# Tuning an antibody against a DUF448 protein

The starting design is an antibody Fv whose heavy and light loops share a strand-rich face of a DUF448 domain-containing protein from Syntrophomonadaceae. Every structure and binding outcome here is a computational prediction, not an assay result.

Target: MNMARMRKLPLRMCVGCREMKIKKELIRIVRSPDGQIVVDSTGKKAGRGAYICPDLQCFNKAVKSKSIHKALEHDIPAEVLAAIEAKIAGMNS

Starting design: VH: DVQLVESGGGLVQPGGSRKLSCAASGFNFGESQMHWVRQAPEMGLEWVAYISNSGKTKYYGDTVKGRFTISRDNPKNTLFLQMTSLRSEDTAMYYCARGLIVNPGGYIVYDYWGQGTSVTVSS VL: NIMLTQSPSSLAVSAGERVTMSCKSTQSLLDEYDNENYLAWYQQKPGQSPKLLIYWASTRASGVPDRFTGSGSGTDFTLTINSVQPEDLAVYYCHQNYYFFTFGGGTKLEIK

This is the structural model for those sequences.
Amino acid sequence: MNMARMRKLPLRMCVGCREMKIKKELIRIVRSPDGQIVVDSTGKKAGRGAYICPDLQCFNKAVKSKSIHKALEHDIPAEVLAAIEAKIAGMNS
Amino acid sequence: DVQLVESGGGLVQPGGSRKLSCAASGFNFGESQMHWVRQAPEMGLEWVAYISNSGKTKYYGDTVKGRFTISRDNPKNTLFLQMTSLRSEDTAMYYCARGLIVNPGGYIVYDYWGQGTSVTVSS
Amino acid sequence: NIMLTQSPSSLAVSAGERVTMSCKSTQSLLDEYDNENYLAWYQQKPGQSPKLLIYWASTRASGVPDRFTGSGSGTDFTLTINSVQPEDLAVYYCHQNYYFFTFGGGTKLEIK
């Protein structure tokens, strides 16, 4: 019997809708220690993260309000925004 | 000036019901998550309930789940706690608190608290 | 659920003395990937509502004097008051929001 992972999973807030969700249900965008902004598919990249529901309404709201920029304290490159949108489309198709 | 004012406390019989209110001012209430936290006489603090800014998501402490309902009226800047099936162990000072997100990961601190309203459950 | 155990339950010291109090969690509060501890400290003076002192285990909230220092990581956390003042008479609570929301039982500080 594998008992290795009995810890509670953390809750995080979507910066679009501001609802608290289990971390793994959210898309994580991370600012790495070297200053790069990337979508973190693994949930394991070092750095402070911002979280968004895999939902275009949440993404569009976060972009319009600059919530990702505020959360990461950095402008978000257009290619990263495009990658997030593509990831949402792939997850909901 | 952020201000949170609780009301609706008082003496109630075991098994009874009571609805608490928290009037908010000085901040954008509709964009803030809100909590109820209680403190029994000469005891520590206990988290009671959470409600998201929109009111769509609600969480409850295990000791009150199924008996208490948190709600909000955003146009009126008011938070509520409907309490039912009250027990003597629900006797406490009840605080409303604003949850402030201090980082993008949903780390929450309680940066403003009301003065509390007292509920006494006694026969 | 995650439980927090605070020690001692109470203590009394003279003004100017250094005070240390402990908070221990049944589960690590460190998210290894964002490297943050989801622990805060609150101060509750007699007859008052709680007030935020420390968040992220070690960051002082705005307006909190330098004599208050938070430390620790993972499951073991400490609040230190380097030179206690008469106005520090209060109960001190740790709080976690790694998974839902839990307070410790409190440490009551009295000034002789």

Numbering is sequential along each chain. Antibody residues are marked heavy or light, and unmarked ones belong to the target.

Heavy CDR-H2 hydrogen-bonds to target Glu19 and rests against Met20, while CDR-H3 reaches Arg12, Met13 and Ala71. Light CDR-L1 forms salt bridges with Arg12 and Lys23, and CDR-L3 lies along Arg7 to Leu11. Each candidate is compared with the parent, the best design so far, and its mutations carry forward only if it becomes the new parent.

## Heavy Tyr50Arg and Ile101Gly

Problem: What do arginine in CDR-H2 and glycine in CDR-H3 do together?

Solution: They are expected to reduce affinity sharply. In the parent, heavy Tyr50 lies against target Met20 and heavy Ile101 against Met13. The candidate cannot be placed reliably, perhaps because neither a charge nor a missing side chain suits these greasy methionines.

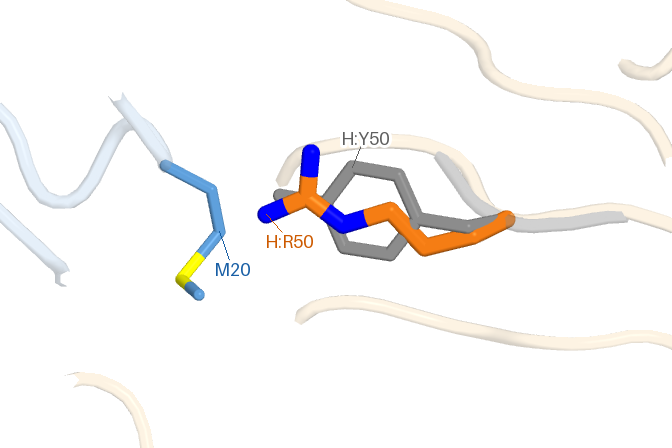
Heavy Tyr50Arg near target Met20, with the designs superimposed, the old side chain gray, the new one orange and target residues blue. Each close-up shows one of several predicted models, with close polar atoms joined by dashes; the description keeps to bonds found in a majority of the models.

## Heavy Gly30Ser and Gly105Met, light Tyr33Phe

Problem: How does the antibody take mutations in CDR-H1, CDR-H3 and CDR-L1?

Solution: The set is expected to enhance affinity and becomes the parent. Heavy Gly105 offered a backbone hydrogen bond to target Arg12; methionine packs against Arg12 and Tyr51 and pairs backbones with Met13. Light Phe33 lies against Arg28, whereas tyrosine touched Lys44 and bonded to Gly47. Heavy position 30 has no lasting contact either way. Credit cannot yet be divided.

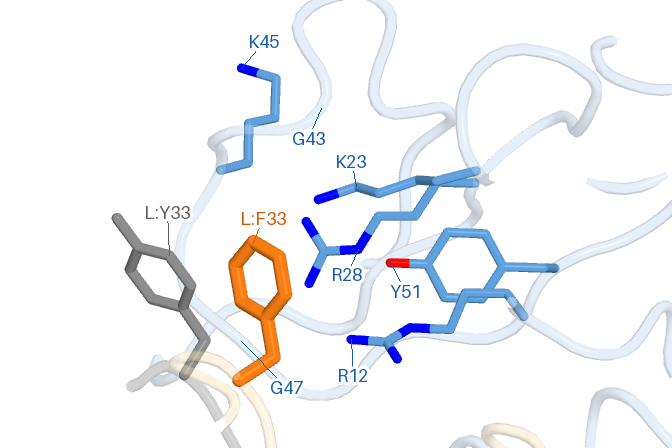
Light Tyr33Phe near target Arg28, Gly47 and Tyr51, with the designs superimposed.

## Heavy Pro104Ala and Gly106Leu

Problem: What happens when both neighbors of heavy Met105 change?

Solution: A large reduction in affinity is expected. Heavy Pro104 sat against target Ala71, and heavy Gly106 grazed Met13 and Met20. No dependable binding arrangement emerges. Losing proline's rigidity or crowding glycine's spot could be responsible.

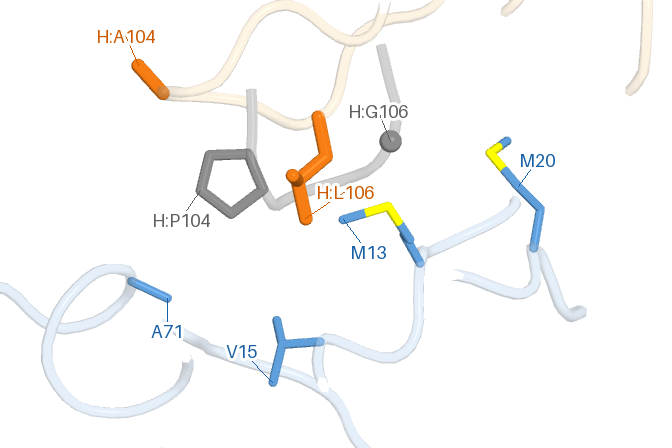
Heavy Pro104Ala and Gly106Leu near target Met13, Met20 and Ala71, with the designs superimposed.

## Heavy Met105Gly

Problem: What if this CDR-H3 position alone returns to glycine?

Solution: The reversal is expected to reduce affinity. Methionine's packing on target Arg12 and Tyr51 and its bond to Met13 give way to a backbone bond with Arg12. Light Asp34 and Tyr38 re-engage Arg12, apparently without compensating. This isolates heavy Met105 as a contributor to the earlier gain.

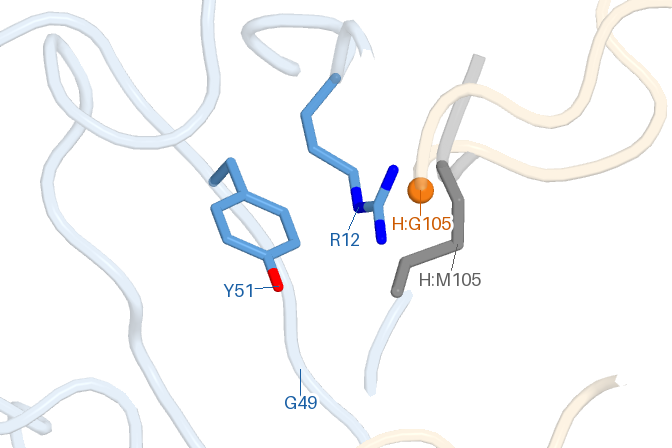
Heavy Met105Gly near target Arg12, Gly49 and Tyr51.

## Heavy Gly106Ser

Problem: How does a small polar side chain fare here in CDR-H3?

Solution: It is expected to reduce affinity. Serine touches target Arg12 and hydrogen-bonds to the Met13 backbone, more than glycine did. However, heavy Met105 loses its packing on Arg12 and Tyr51, so the new contacts seem to displace more useful ones.

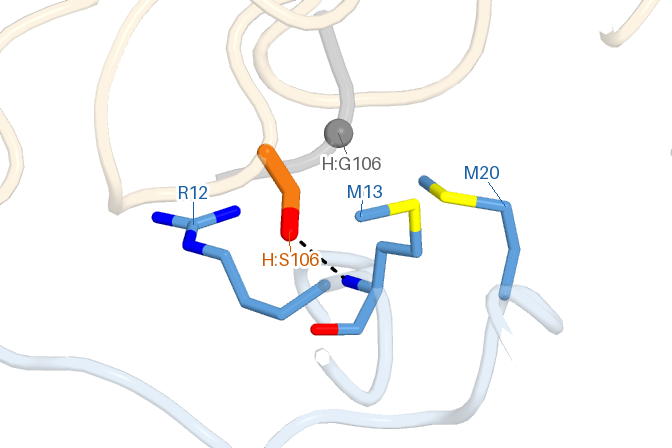
Heavy Gly106Ser near target Arg12, Met13 and Met20.

## Heavy Ser52Arg and Lys56Gly, light Phe33Lys

Problem: What comes of redistributing positive charge across CDR-H2 and CDR-L1?

Solution: Affinity is expected to fall steeply. Heavy Ser52 hydrogen-bonded to target Glu19, heavy Lys56 skimmed it, and light Phe33 lay against Arg28. The candidate has no trustworthy docked structure. Arginine may be too bulky for serine's place, and lysine may repel Arg28.

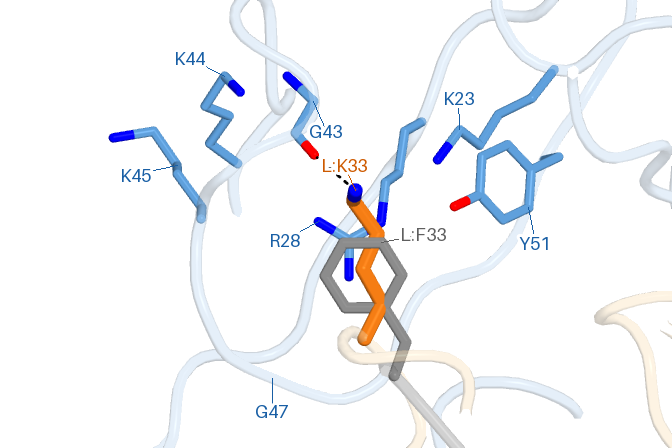
Light Phe33Lys near target Lys23, Arg28 and Lys44.

## Light Asp31Asn

Problem: What does an amide do in place of this CDR-L1 acid?

Solution: The mutation is expected to reduce affinity. Aspartate's salt bridge to target Arg12 is replaced by asparagine packing against Pro10, and heavy Met105 also slips off Arg12. Since the side chains are similar in size, charge probably matters.

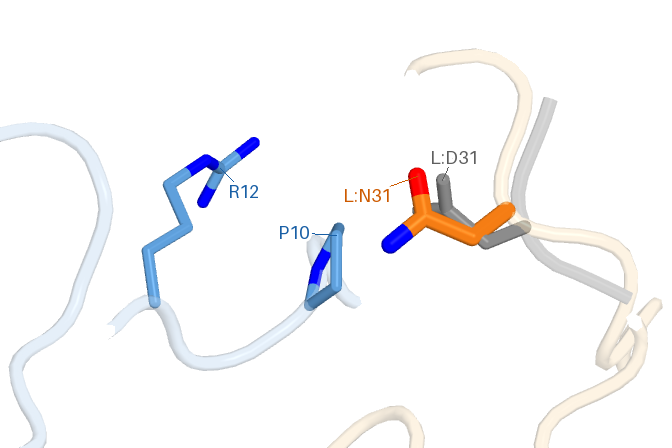
Light Asp31Asn near target Pro10 and Arg12.

## Heavy Tyr50Gly and Thr57Arg, light Phe101Thr

Problem: How do these CDR-H2 and CDR-L3 mutations combine?

Solution: They are expected to reduce affinity greatly. In the parent, heavy Tyr50 packs against target Met20 and bonds to its backbone, heavy Thr57 hydrogen-bonds to Glu19, and light Phe101 covers Leu11. The candidate's placement is uncertain, plausibly because all these supports change at once.

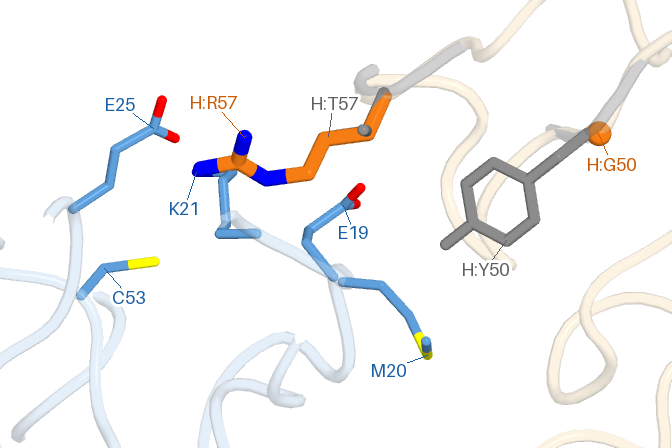
Heavy Thr57Arg and Tyr50Gly near target Glu19, Met20 and Lys21, with the designs superimposed.

## Heavy Pro104His

Problem: What does histidine do in place of the CDR-H3 proline?

Solution: It is expected to enhance affinity, and this candidate becomes the parent. Histidine keeps proline's contact with target Ala71, adds Ala50 and hydrogen-bonds to the Gly49 backbone. A ring that can both pack and donate a hydrogen bond seems to suit these small residues. Proline's rigidity is evidently dispensable.

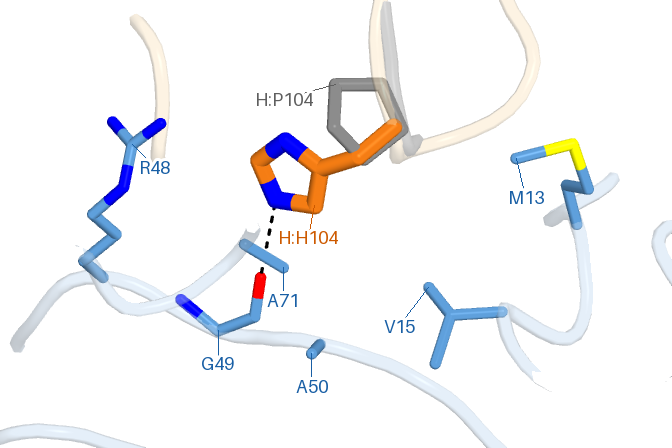
Heavy Pro104His near target Gly49, Ala50 and Ala71.

## Light Phe100Ser

Problem: What follows from trading this CDR-L3 ring for a hydroxyl?

Solution: Reduced affinity is the expected result. Phenylalanine nestled against target Leu11 and Ile22, whereas serine only brushes Leu9 and Leu11. Heavy Tyr59 picks up Leu11, but this hydrophobic patch probably needs more cover than serine provides.

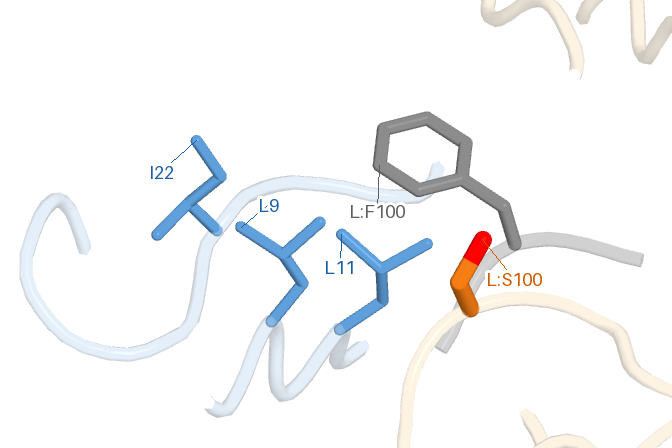
Light Phe100Ser near target Leu9, Leu11 and Ile22.

## Heavy Met105Gly, beside His104

Problem: How does glycine fare now that its neighbor is histidine?

Solution: It is expected to reduce affinity dramatically. Heavy Met105 packed against target Arg12 and paired backbones with Met13; without it, the complex cannot be modelled with confidence. With proline gone, an extra glycine may leave the loop too flexible.

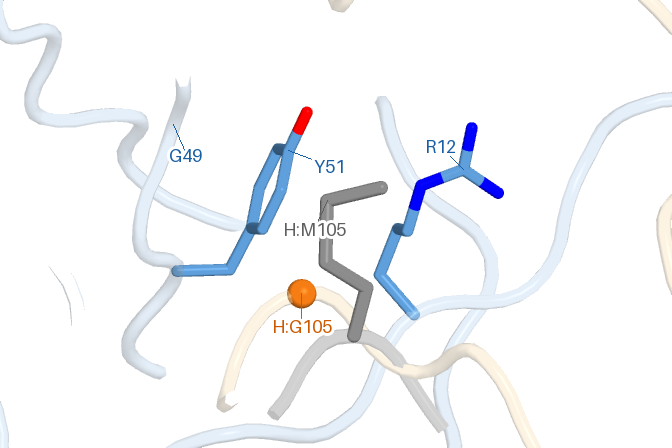
Heavy Met105Gly near target Arg12, Gly49 and Tyr51.

## Light Phe101His

Problem: What does a more polar ring do at this CDR-L3 position?

Solution: Affinity is expected to drop. Phenylalanine packed against target Leu11, but histidine finds no stable partner, likely being a poorer match for leucine. Elsewhere, heavy Lys65 ends up near the like-charged target Lys8.

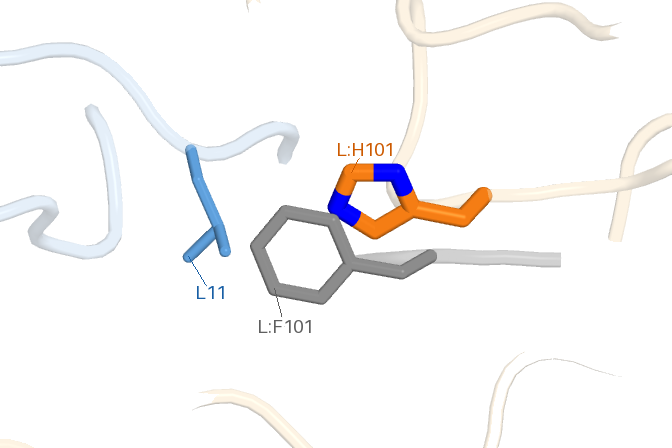
Light Phe101His near target Leu11.

## Heavy Lys56Arg, light Asn97Asp and Phe100Pro

Problem: What do a CDR-H2 arginine and a reworked CDR-L3 do together?

Solution: The combination is expected to reduce affinity severely. Heavy Arg56 forms a salt bridge with target Glu19, which lysine hardly reached. But light Asp97 loses asparagine's faint touch on Met20, and light Pro100 abandons Leu11 and Ile22. That lost packing is a plausible cause, echoing the serine result.

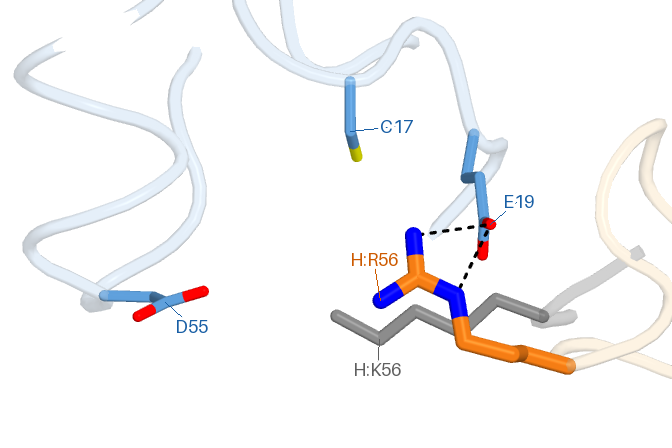
Heavy Lys56Arg near target Cys17, Glu19 and Asp55.

## Heavy Met105Trp

Problem: How does a large aromatic fare at this CDR-H3 position?

Solution: A steep reduction in affinity is expected. Tryptophan keeps methionine's contacts with target Arg12 and Met13 and adds Arg48 and Tyr51. Yet heavy His104 and Tyr50 lose their hydrogen bonds to the Gly49 and Met20 backbones, suggesting that the bulk pushes other residues out of register.

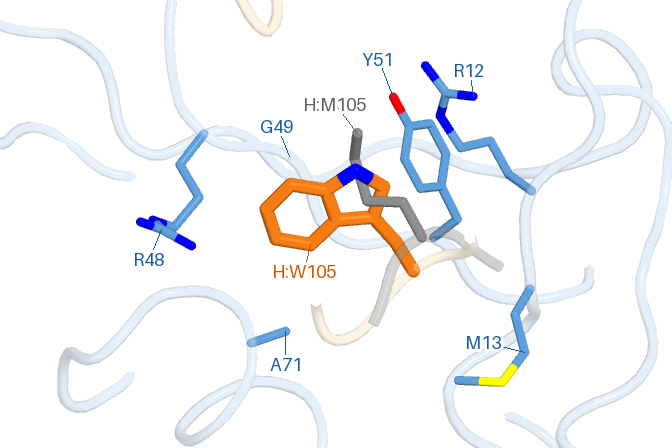
Heavy Met105Trp near target Arg12, Met13, Arg48 and Tyr51.

## Heavy Ser54Tyr, His104Trp and Met105Asn

Problem: What do new rings in CDR-H2 and CDR-H3 do alongside an asparagine?

Solution: Together they are expected to reduce affinity by a wide margin. Heavy Tyr54 loses serine's hydrogen bond to target Glu19. Heavy Trp104 spreads over Met13, Val15, Ser67, Lys70 and Ala71 but lacks histidine's bond to Gly49, while heavy Asn105 retains methionine's contacts. The lost bonds may outweigh the extra packing, though no mutation is isolated.

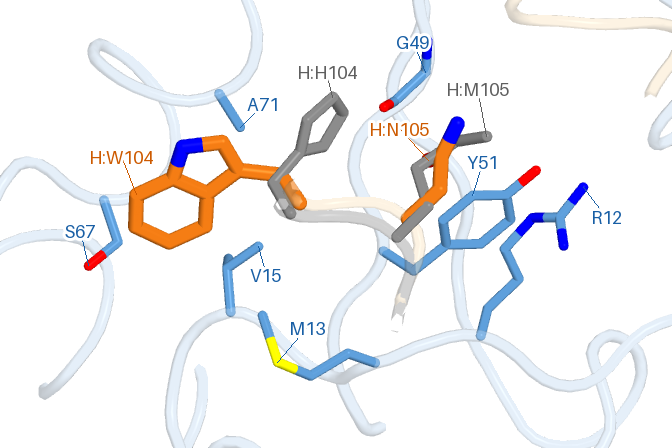
Heavy His104Trp and Met105Asn near target Arg12, Met13, Gly49 and Ala71.

## Light Tyr98Leu

Problem: What happens when leucine replaces this CDR-L3 tyrosine?

Solution: The mutation is expected to enhance affinity, giving a new parent. Leucine preserves the backbone pairing with target Leu11 but drops tyrosine's packing on Pro10, which light Tyr99 takes up. Heavy Tyr59 gains Leu11, as it also does in less favorable candidates, so the contacts do not clearly explain the gain.

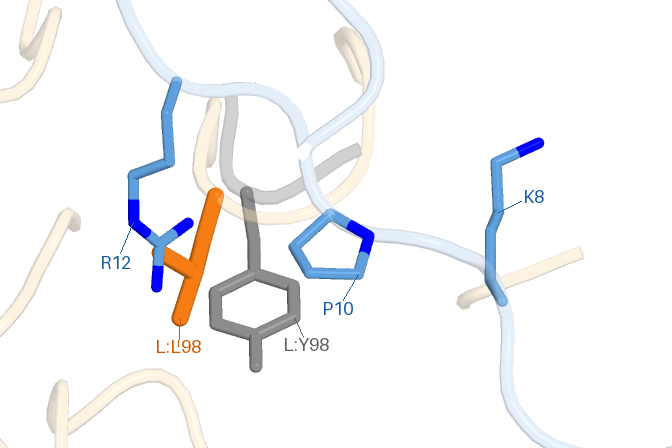
Light Tyr98Leu near target Lys8, Pro10 and Arg12.

## Heavy Lys56Arg, light Phe101Tyr

Problem: How does the CDR-H2 arginine fare with a CDR-L3 tyrosine?

Solution: Enhanced affinity is expected, and both mutations carry forward. Heavy Arg56 again turns lysine's glancing contact with target Glu19 into packing and a salt bridge. Light Tyr101 covers Leu11 as phenylalanine did, while light Glu32 gains a salt bridge to Lys23. The arginine is a plausible contributor, but neither mutation is tested alone.

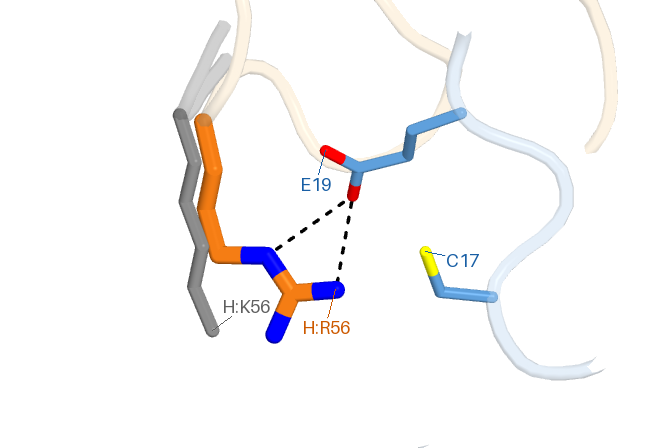
Heavy Lys56Arg near target Cys17 and Glu19.

## What this target wants

The best design carries heavy Gly30Ser, Lys56Arg, Pro104His and Gly105Met with light Tyr33Phe, Tyr98Leu and Phe101Tyr. Its interface is confidently modelled, and it is expected to bind far more tightly than the starting design.

Final design: VH: DVQLVESGGGLVQPGGSRKLSCAASGFNFSESQMHWVRQAPEMGLEWVAYISNSGRTKYYGDTVKGRFTISRDNPKNTLFLQMTSLRSEDTAMYYCARGLIVNHMGYIVYDYWGQGTSVTVSS VL: NIMLTQSPSSLAVSAGERVTMSCKSTQSLLDEFDNENYLAWYQQKPGQSPKLLIYWASTRASGVPDRFTGSGSGTDFTLTINSVQPEDLAVYYCHQNLYFYTFGGGTKLEIK

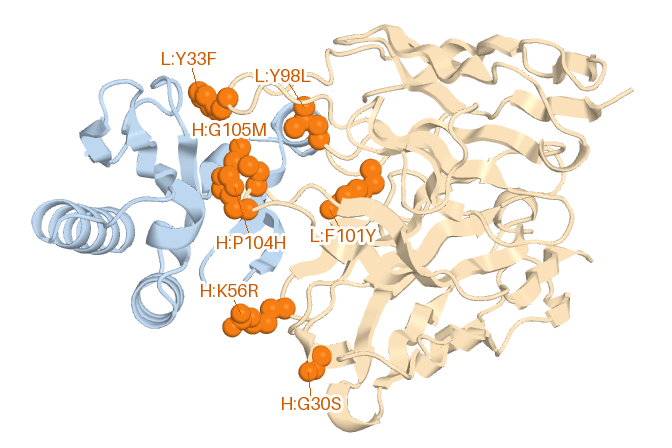
The whole final complex, with the target pale blue, the antibody pale orange and side chains that differ from the start as orange spheres.

In CDR-H3, the predictions favor histidine at heavy 104 to reach the target Gly49 backbone, flexible methionine at heavy 105 against Arg12 and Tyr51, and glycine at heavy 106. On the light chain, they favor an acid at 31 for Arg12, leucine at 98, and hydrophobic aromatic rings at 100 and 101 over Leu11.

Less certainly, since these positions change only in groups, they favor small hydroxyl side chains at heavy 52, 54 and 57 and arginine at heavy 56 around target Glu19, with heavy Tyr50 and Ile101 against Met20 and Met13.

They disfavor neutralizing light Asp31, putting serine or histidine in place of the rings over Leu11, and using glycine or tryptophan at heavy 105. Extra contacts appear to be a poor trade when they displace existing packing or backbone hydrogen bonds.